# Mutating a minibinder against an I36 peptidase inhibitor

The target is a protein of peptidase inhibitor family I36, from Actinomycetes.

Target sequence: MSTIGTKSRFRRKFAAVAGATALLVGGGIATASTASAGPVCPSGYHCLFEGNIGVSVHNYYNSDPDFTNDVFTSGRGVNDNSWAASNSSSGGYESHYYYDVNYGGGLVFCVNPGSVVYPDQLSDDFVDGNHVGQRDEASSLLMRPSTTISCF

Starting binder sequence: QKYTLDFLRSLSDEELAALEAAFREKTKDDEAEEEFMKENPQSAKNLRALRKALKERRRAERAQ

Backbone model:
Amino acid sequence: MSTIGTKSRFRRKFAAVAGATALLVGGGIATASTASAGPVCPSGYHCLFEGNIGVSVHNYYNSDPDFTNDVFTSGRGVNDNSWAASNSSSGGYESHYYYDVNYGGGLVFCVNPGSVVYPDQLSDDFVDGNHVGQRDEASSLLMRPSTTISCF
Amino acid sequence: QKYTLDFLRSLSDEELAALEAAFREKTKDDEAEEEFMKENPQSAKNLRALRKALKERRRAERAQ
């Protein structure tokens, strides 16, 4: 019989219990697998950075289909101008960033909850394709629950 | 085979879009696309380069 995490409190455990109901796998799942804080990113947010982590940011609480009207704290536009991201999702959501608005044009990169992608992990060489993701391409953000995609 | 920058820049907007659509026709969603890309590394690099080229065309169009 699978084990369900037993370290719950009321509200948080109700959500975790719902996610843990099909536990034929080992214990300790809920808290370790849903680490909630990425670097320099407020809890519950998915943070997109113009450059280095913490310098110029736009924090997203919900999925956003269109970055073209968004600005970083620098005042420059978010669309096609991001180099890094940090994911502080409290619900275990992955940050999926797409080439075009409305989640179109294909996935540029994604970030696991509690994780980060730094500028040097994203390619600025598109022909070589050494990195999965690319700087200056993200135009929309879809927050997805756990997927089989290998996110940062 | 390998999509070079010069090759991609030589294509019309319609030709670029048709190549990307052909890749998308092979997969039904992002999960299937990632599996395809993992199993076909050169195709993965080609698809990323193609999407960047398409994006650059749209960017240039907006600047006009």

Every structure described here, like every effect on binding, is a computed estimate rather than a measurement.

## Trial 1: R48M

Which way does affinity move when R48M is made in the starting binder, our first template?

Prediction: Downward. In helix 4, the binder's R48 hydrogen-bonds to the backbone of target G129 and rests against target V132. Methionine cannot donate that bond, which may explain the loss, though the variant has no reliable pose to inspect. The template stays unchanged.

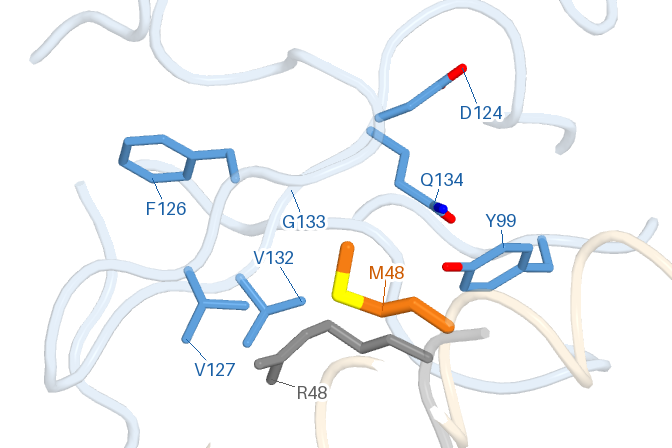
R48M near target F126, V132 and Q134, with the old side chain gray, the new one orange and target residues blue. Throughout, dashed lines are the polar contacts of just the one model drawn; the discussion ignores those that don't recur across predictions.

## Trial 2: R51I and E56N

After R51I and E56N, does the binder hold the target more or less avidly?

Prediction: Far less avidly, it seems. On helix 4, R51 lies against target Y99 and G105 and hydrogen-bonds to the G105 backbone, while binder E56 only grazes target F126. The variant cannot be placed with confidence. Losing the arginine is the likelier cause, but neither mutation is tested alone. Both are dropped.

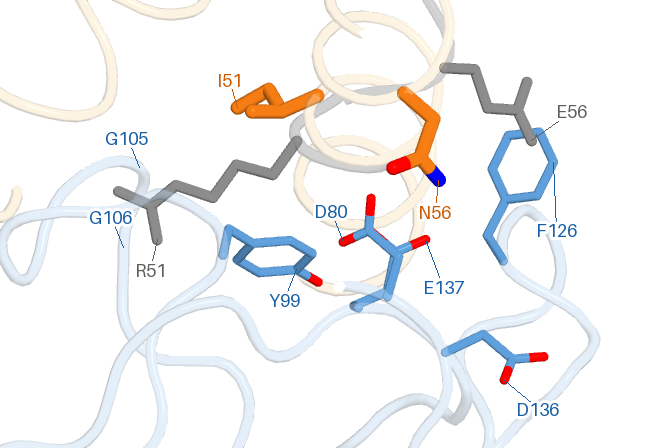
R51I and E56N laid onto the template's pose, near target Y99, G105 and F126.

## Trial 3: E34M and R48M

Can the variant with E34M and R48M out-bind the template?

Prediction: Yes, by a wide margin. In helix 3, E34 touches target I149 and hydrogen-bonds to S150, whereas M34 nestles against the hydrophobic target residues L107, V132 and I149. Binder position 48 trades target G129 and V132 for D125 and Q134. The pose changes: binder M37, K38 and K45 gain packing contacts, while L5 and K52 leave target F126.

Since R48M alone is unfavorable, covering the hydrophobic patch with M34 plausibly drives the gain, perhaps in cooperation with M48. Both mutations enter the template.

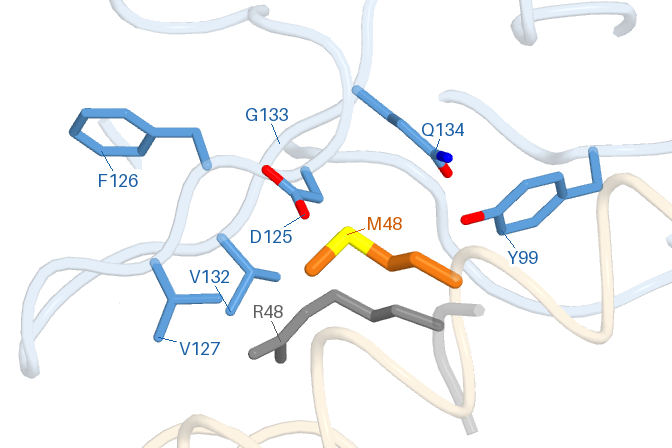
R48M near target D125, V132 and Q134.

## Trial 4: M48D

Is M48D a gain, a loss or neutral for binding?

Prediction: A large loss. The binder's M48 lies against target D125 and Q134, and the aspartate variant finds no dependable pose. A short, negative side chain probably gives up that packing and repels D125. The template keeps M48.

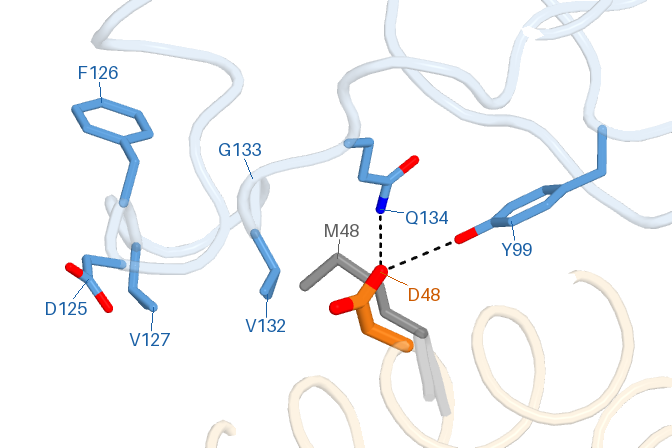
M48D near target D125, F126 and Q134.

## Trial 5: E31Y

Does E31Y weaken or strengthen the binder's grip?

Prediction: It weakens it. On helix 3, E31 forms a salt bridge with target R144 and touches I149. Tyrosine contacts target T148 and I149 but loses the bridge. Elsewhere, binder D30 stops packing against target Y98, while binder R51 gains packing against target G105. The new contacts apparently cannot replace the charge pair, so E31 stays.

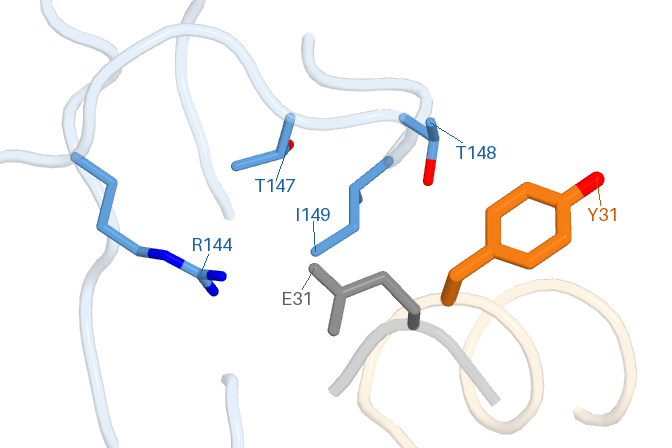
E31Y near target R144, T148 and I149.

## Trial 6: E33Q

True or false: would E33Q boost affinity for the target?

Prediction: True, affinity goes up. E33, in helix 3, only brushes target G106 and L107, while glutamine hydrogen-bonds to the L107 backbone. An amide can donate a hydrogen bond where a carboxylate cannot, which may explain the gain despite a lost salt bridge between binder K52 and target D124. E33Q joins the template.

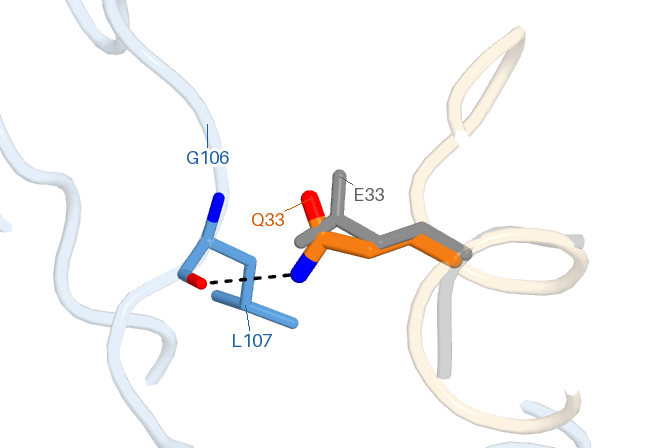
E33Q beside target G106 and L107.

## Trial 7: D30I

In which direction does D30I move affinity?

Prediction: Sharply downward. On helix 3, D30 hydrogen-bonds to target Y98, sits against Y98 and L107, and forms a salt bridge with R144. Isoleucine can make neither polar interaction, a likely reason that no convincing pose emerges. The mutation is discarded.

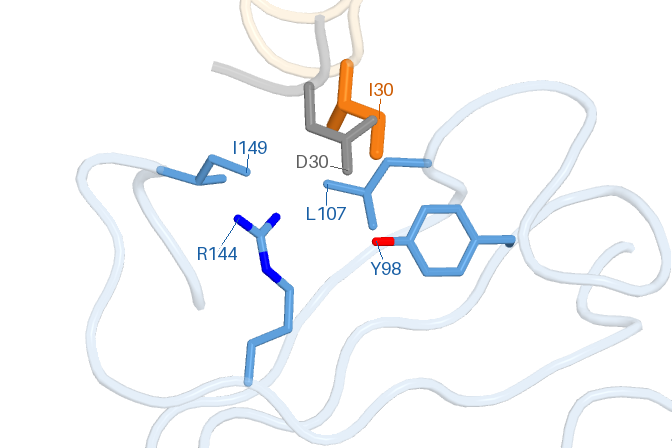
D30I near target Y98, L107 and R144.

## Trial 8: D30Y

Is binding more or less avid after D30Y?

Prediction: Much less avid. Tyrosine could in principle hydrogen-bond to target Y98 as the binder's D30 does, but it is far bulkier and has no charge to offer target R144. Either difference may matter, and the pose is too uncertain to tell. The template keeps D30.

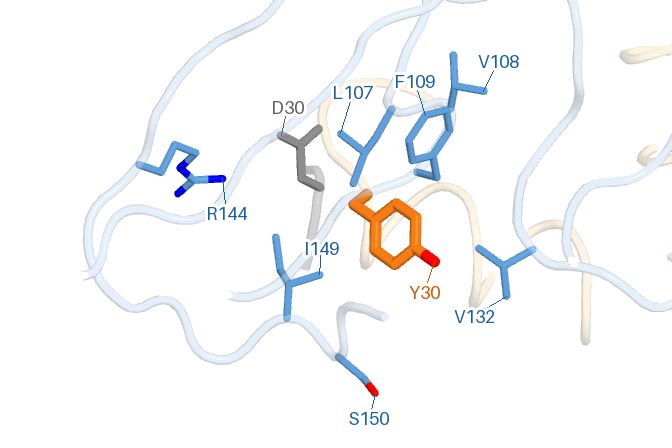
D30Y near target L107, F109 and R144.

## Trial 9: E31Q and K55L

Can E31Q with K55L out-bind the template?

Prediction: No, it falls far short. On helix 4, K55 forms salt bridges with target D80 and E137, and hydrogen-bonds to S139 and the backbones of Y99 and E137. Leucine can do none of this, and E31Q also removes a charge paired with target R144. No trustworthy pose results, and the two effects cannot be separated. Neither mutation is kept.

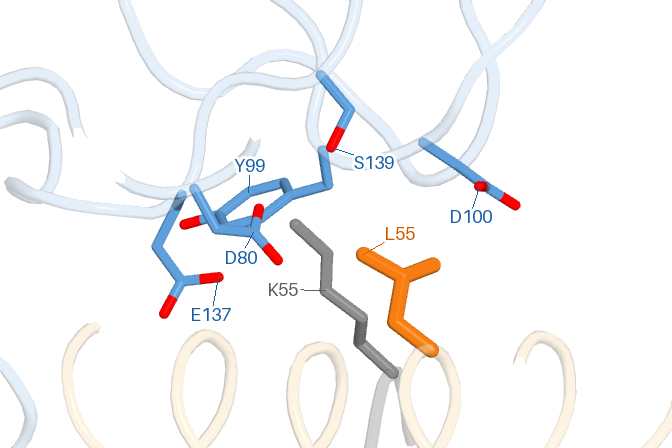
K55L near target D80, Y99, E137 and S139.

## Trial 10: K52Y

How should K52Y be labelled for binding: gain, loss or neutral?

Prediction: Loss, and a large one. K52, in helix 4, forms a salt bridge with target E137, whereas tyrosine leans on target F126. The binder repositions, with its K38 leaving target G129 and N130 and its K45 losing a bond to the target's D125 backbone. The lysine may help hold the whole pose in place, and it stays.

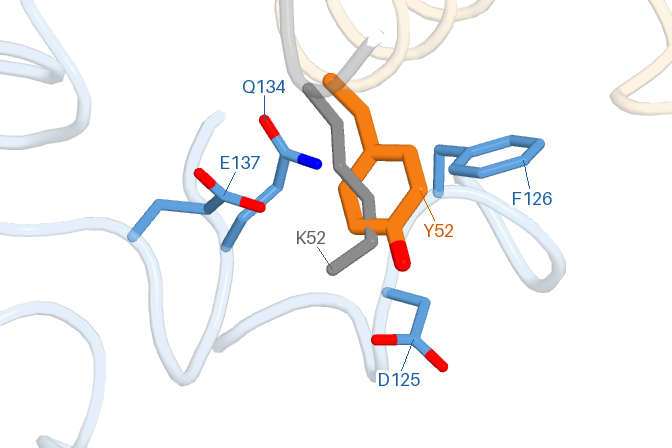
K52Y near target F126 and E137.

## Trial 11: D30E and E31I

Do D30E and E31I together loosen or tighten the grip?

Prediction: They loosen it greatly. Binder E30 keeps the aspartate's contacts with target Y98, L107 and R144 and adds I149. Binder I31 touches target T148 and I149 but cannot pair with R144. Farther off, binder R62 gains a salt bridge with target D100, while binder K38 and K45 lose contacts. The missing charge echoes E31Y, though the longer side chain at 30 may also contribute. Both are set aside.

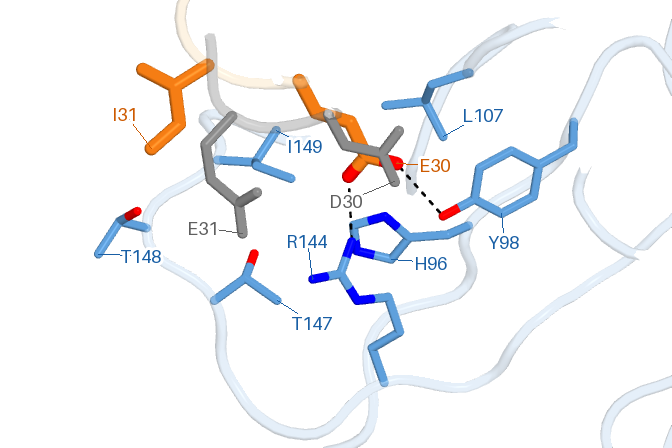
D30E and E31I near target Y98, R144 and I149.

## Trial 12: M37L and M48I

True or false: would M37L with M48I raise affinity?

Prediction: False, affinity drops steeply. In helix 3, L37 touches target V132 just as M37 does. Binder I48 keeps target Q134 but exchanges D125 for D124 and V132. Binder A44 and R51 gain contacts, yet K45 loses its hold on target D125. Branched side chains may fit less well than flexible methionines here, although neither mutation is isolated. Both methionines remain.

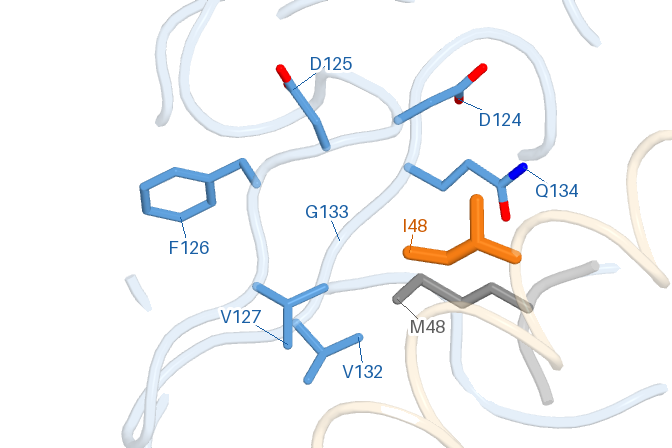
M48I near target D124, D125, V132 and Q134.

## Trial 13: K45D and K52F

Where does affinity go with K45D and K52F?

Prediction: Far downward. These helix 4 lysines pair with target D125 and E137, respectively. The mutations remove both positive charges and put an acid where it could repel D125. The model offers no firm pose, and either change might account for the decline. The template is unchanged.

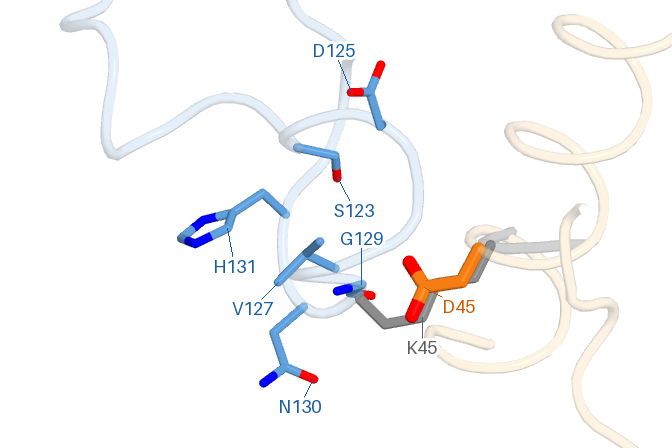
K45D near target D125, V127 and G129.

## Trial 14: K45A

Does K45A count as a gain, a loss or neutral for binding?

Prediction: A large loss. The binder's K45 holds target D125 through a salt bridge, packing and a hydrogen bond to its backbone. Alanine merely skims target G129, and binder K38 and M48 lose packing too, although R51 gains some. This single mutation suggests that K45 secures the binder against this target loop, and the lysine is retained.

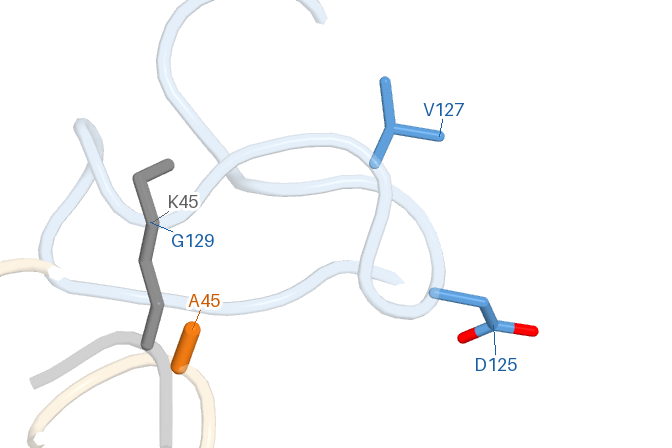
K45A beside target D125, V127 and G129.

## Trial 15: K55R and R58I

Can the variant carrying K55R and R58I out-bind the template?

Prediction: No, it falls short. Binder R55 preserves most of the lysine's interactions and adds a salt bridge with target D100. Along helix 4, R58I gives up its own bridge to D100 and makes no lasting contact. Binder K52 gains a bridge to target D124, but binder K45 loses its bridge to D125. The exchange appears unfavorable overall, and neither mutation is adopted.

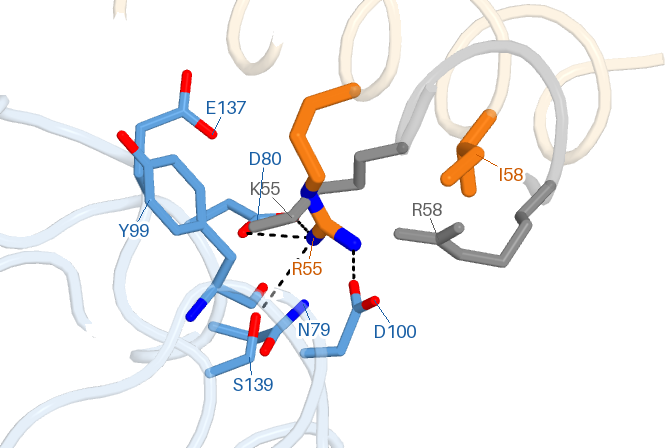
K55R and R58I near target D80, D100 and E137.

## Trial 16: P41I and K55R

For binding, is P41I with K55R a gain, a loss or neutral?

Prediction: A large loss. P41, at the start of helix 4, rests on target V127, while binder K55 sits among target D80, Y99, E137 and S139. Replacing proline might alter the helix's start, and arginine might fit the polar site less well, but without a credible pose the contacts cannot settle it. Both are dropped.

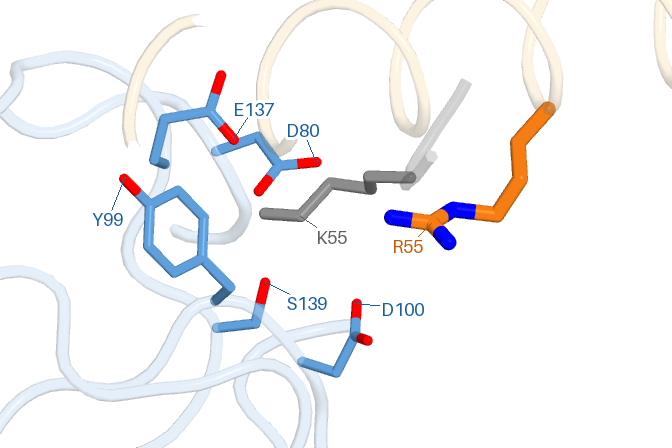
K55R laid onto the template's pose, near target D80, Y99 and E137.

## Trial 17: Q33R

Would you expect Q33R to weaken or strengthen the grip?

Prediction: It weakens it greatly. The binder's Q33 hydrogen-bonds to the backbone of target L107. In a changed pose, arginine instead meets target E50, N81 and W83, while binder D30, E31 and K38 lose contacts with target Y98, R144 and G129, respectively. The long, positive side chain probably suits the original site poorly. Q33 stays.

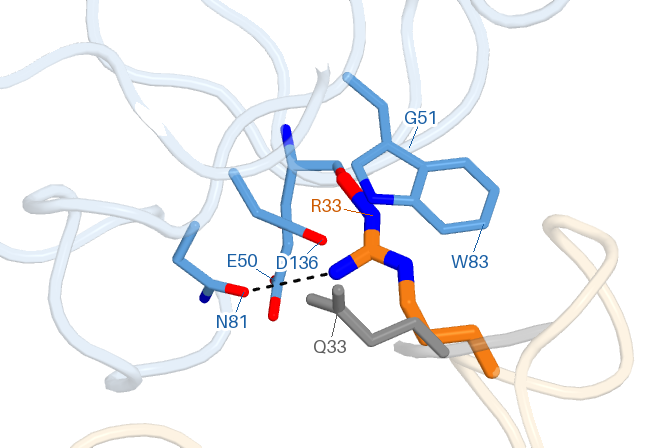
Q33R with the old binder laid onto the new pose, near target E50, N81 and W83.

## The final design

The best design is the template from trial 6, carrying E33Q, E34M and R48M. It is predicted to bind far better than the starting binder, with a confidently modelled interface.

Final binder sequence: QKYTLDFLRSLSDEELAALEAAFREKTKDDEAQMEFMKENPQSAKNLMALRKALKERRRAERAQ

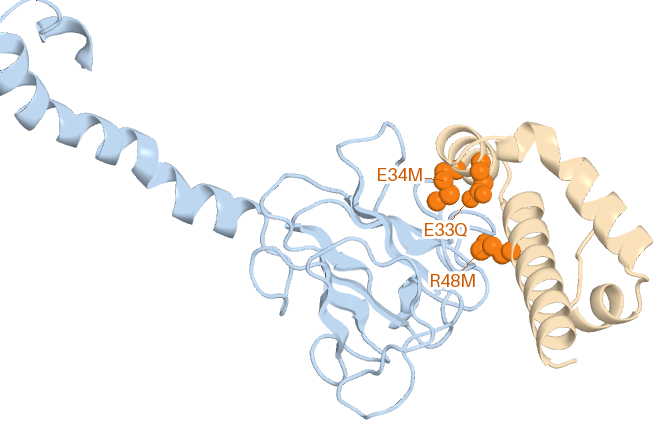
The whole final complex, with the target pale blue, the binder pale orange and the side chains that differ from the start as orange spheres.

## What this target wants from a binder

On binder helix 3, the predictions favor aspartate at 30 and glutamate at 31 facing target R144, and a neutral amide at 33 for the target's L107 backbone. They favor methionine at 34 against the target's L107, V132 and I149, together with methionine at 48 on helix 4.

Elsewhere on helix 4, they favor positive side chains facing the target's acids: K45 for D125, K52 for E137, and K55 for D80 and E137. Single mutations support K45 and K52, while binder M37, P41, R51, K55 and R58 are tested only in pairs.

The predictions argue against removing these charge pairs, placing an acid near target D125, or putting arginine at binder position 33. Added hydrophobic contact appears a poor trade when it costs a salt bridge to target R144, D125 or E137.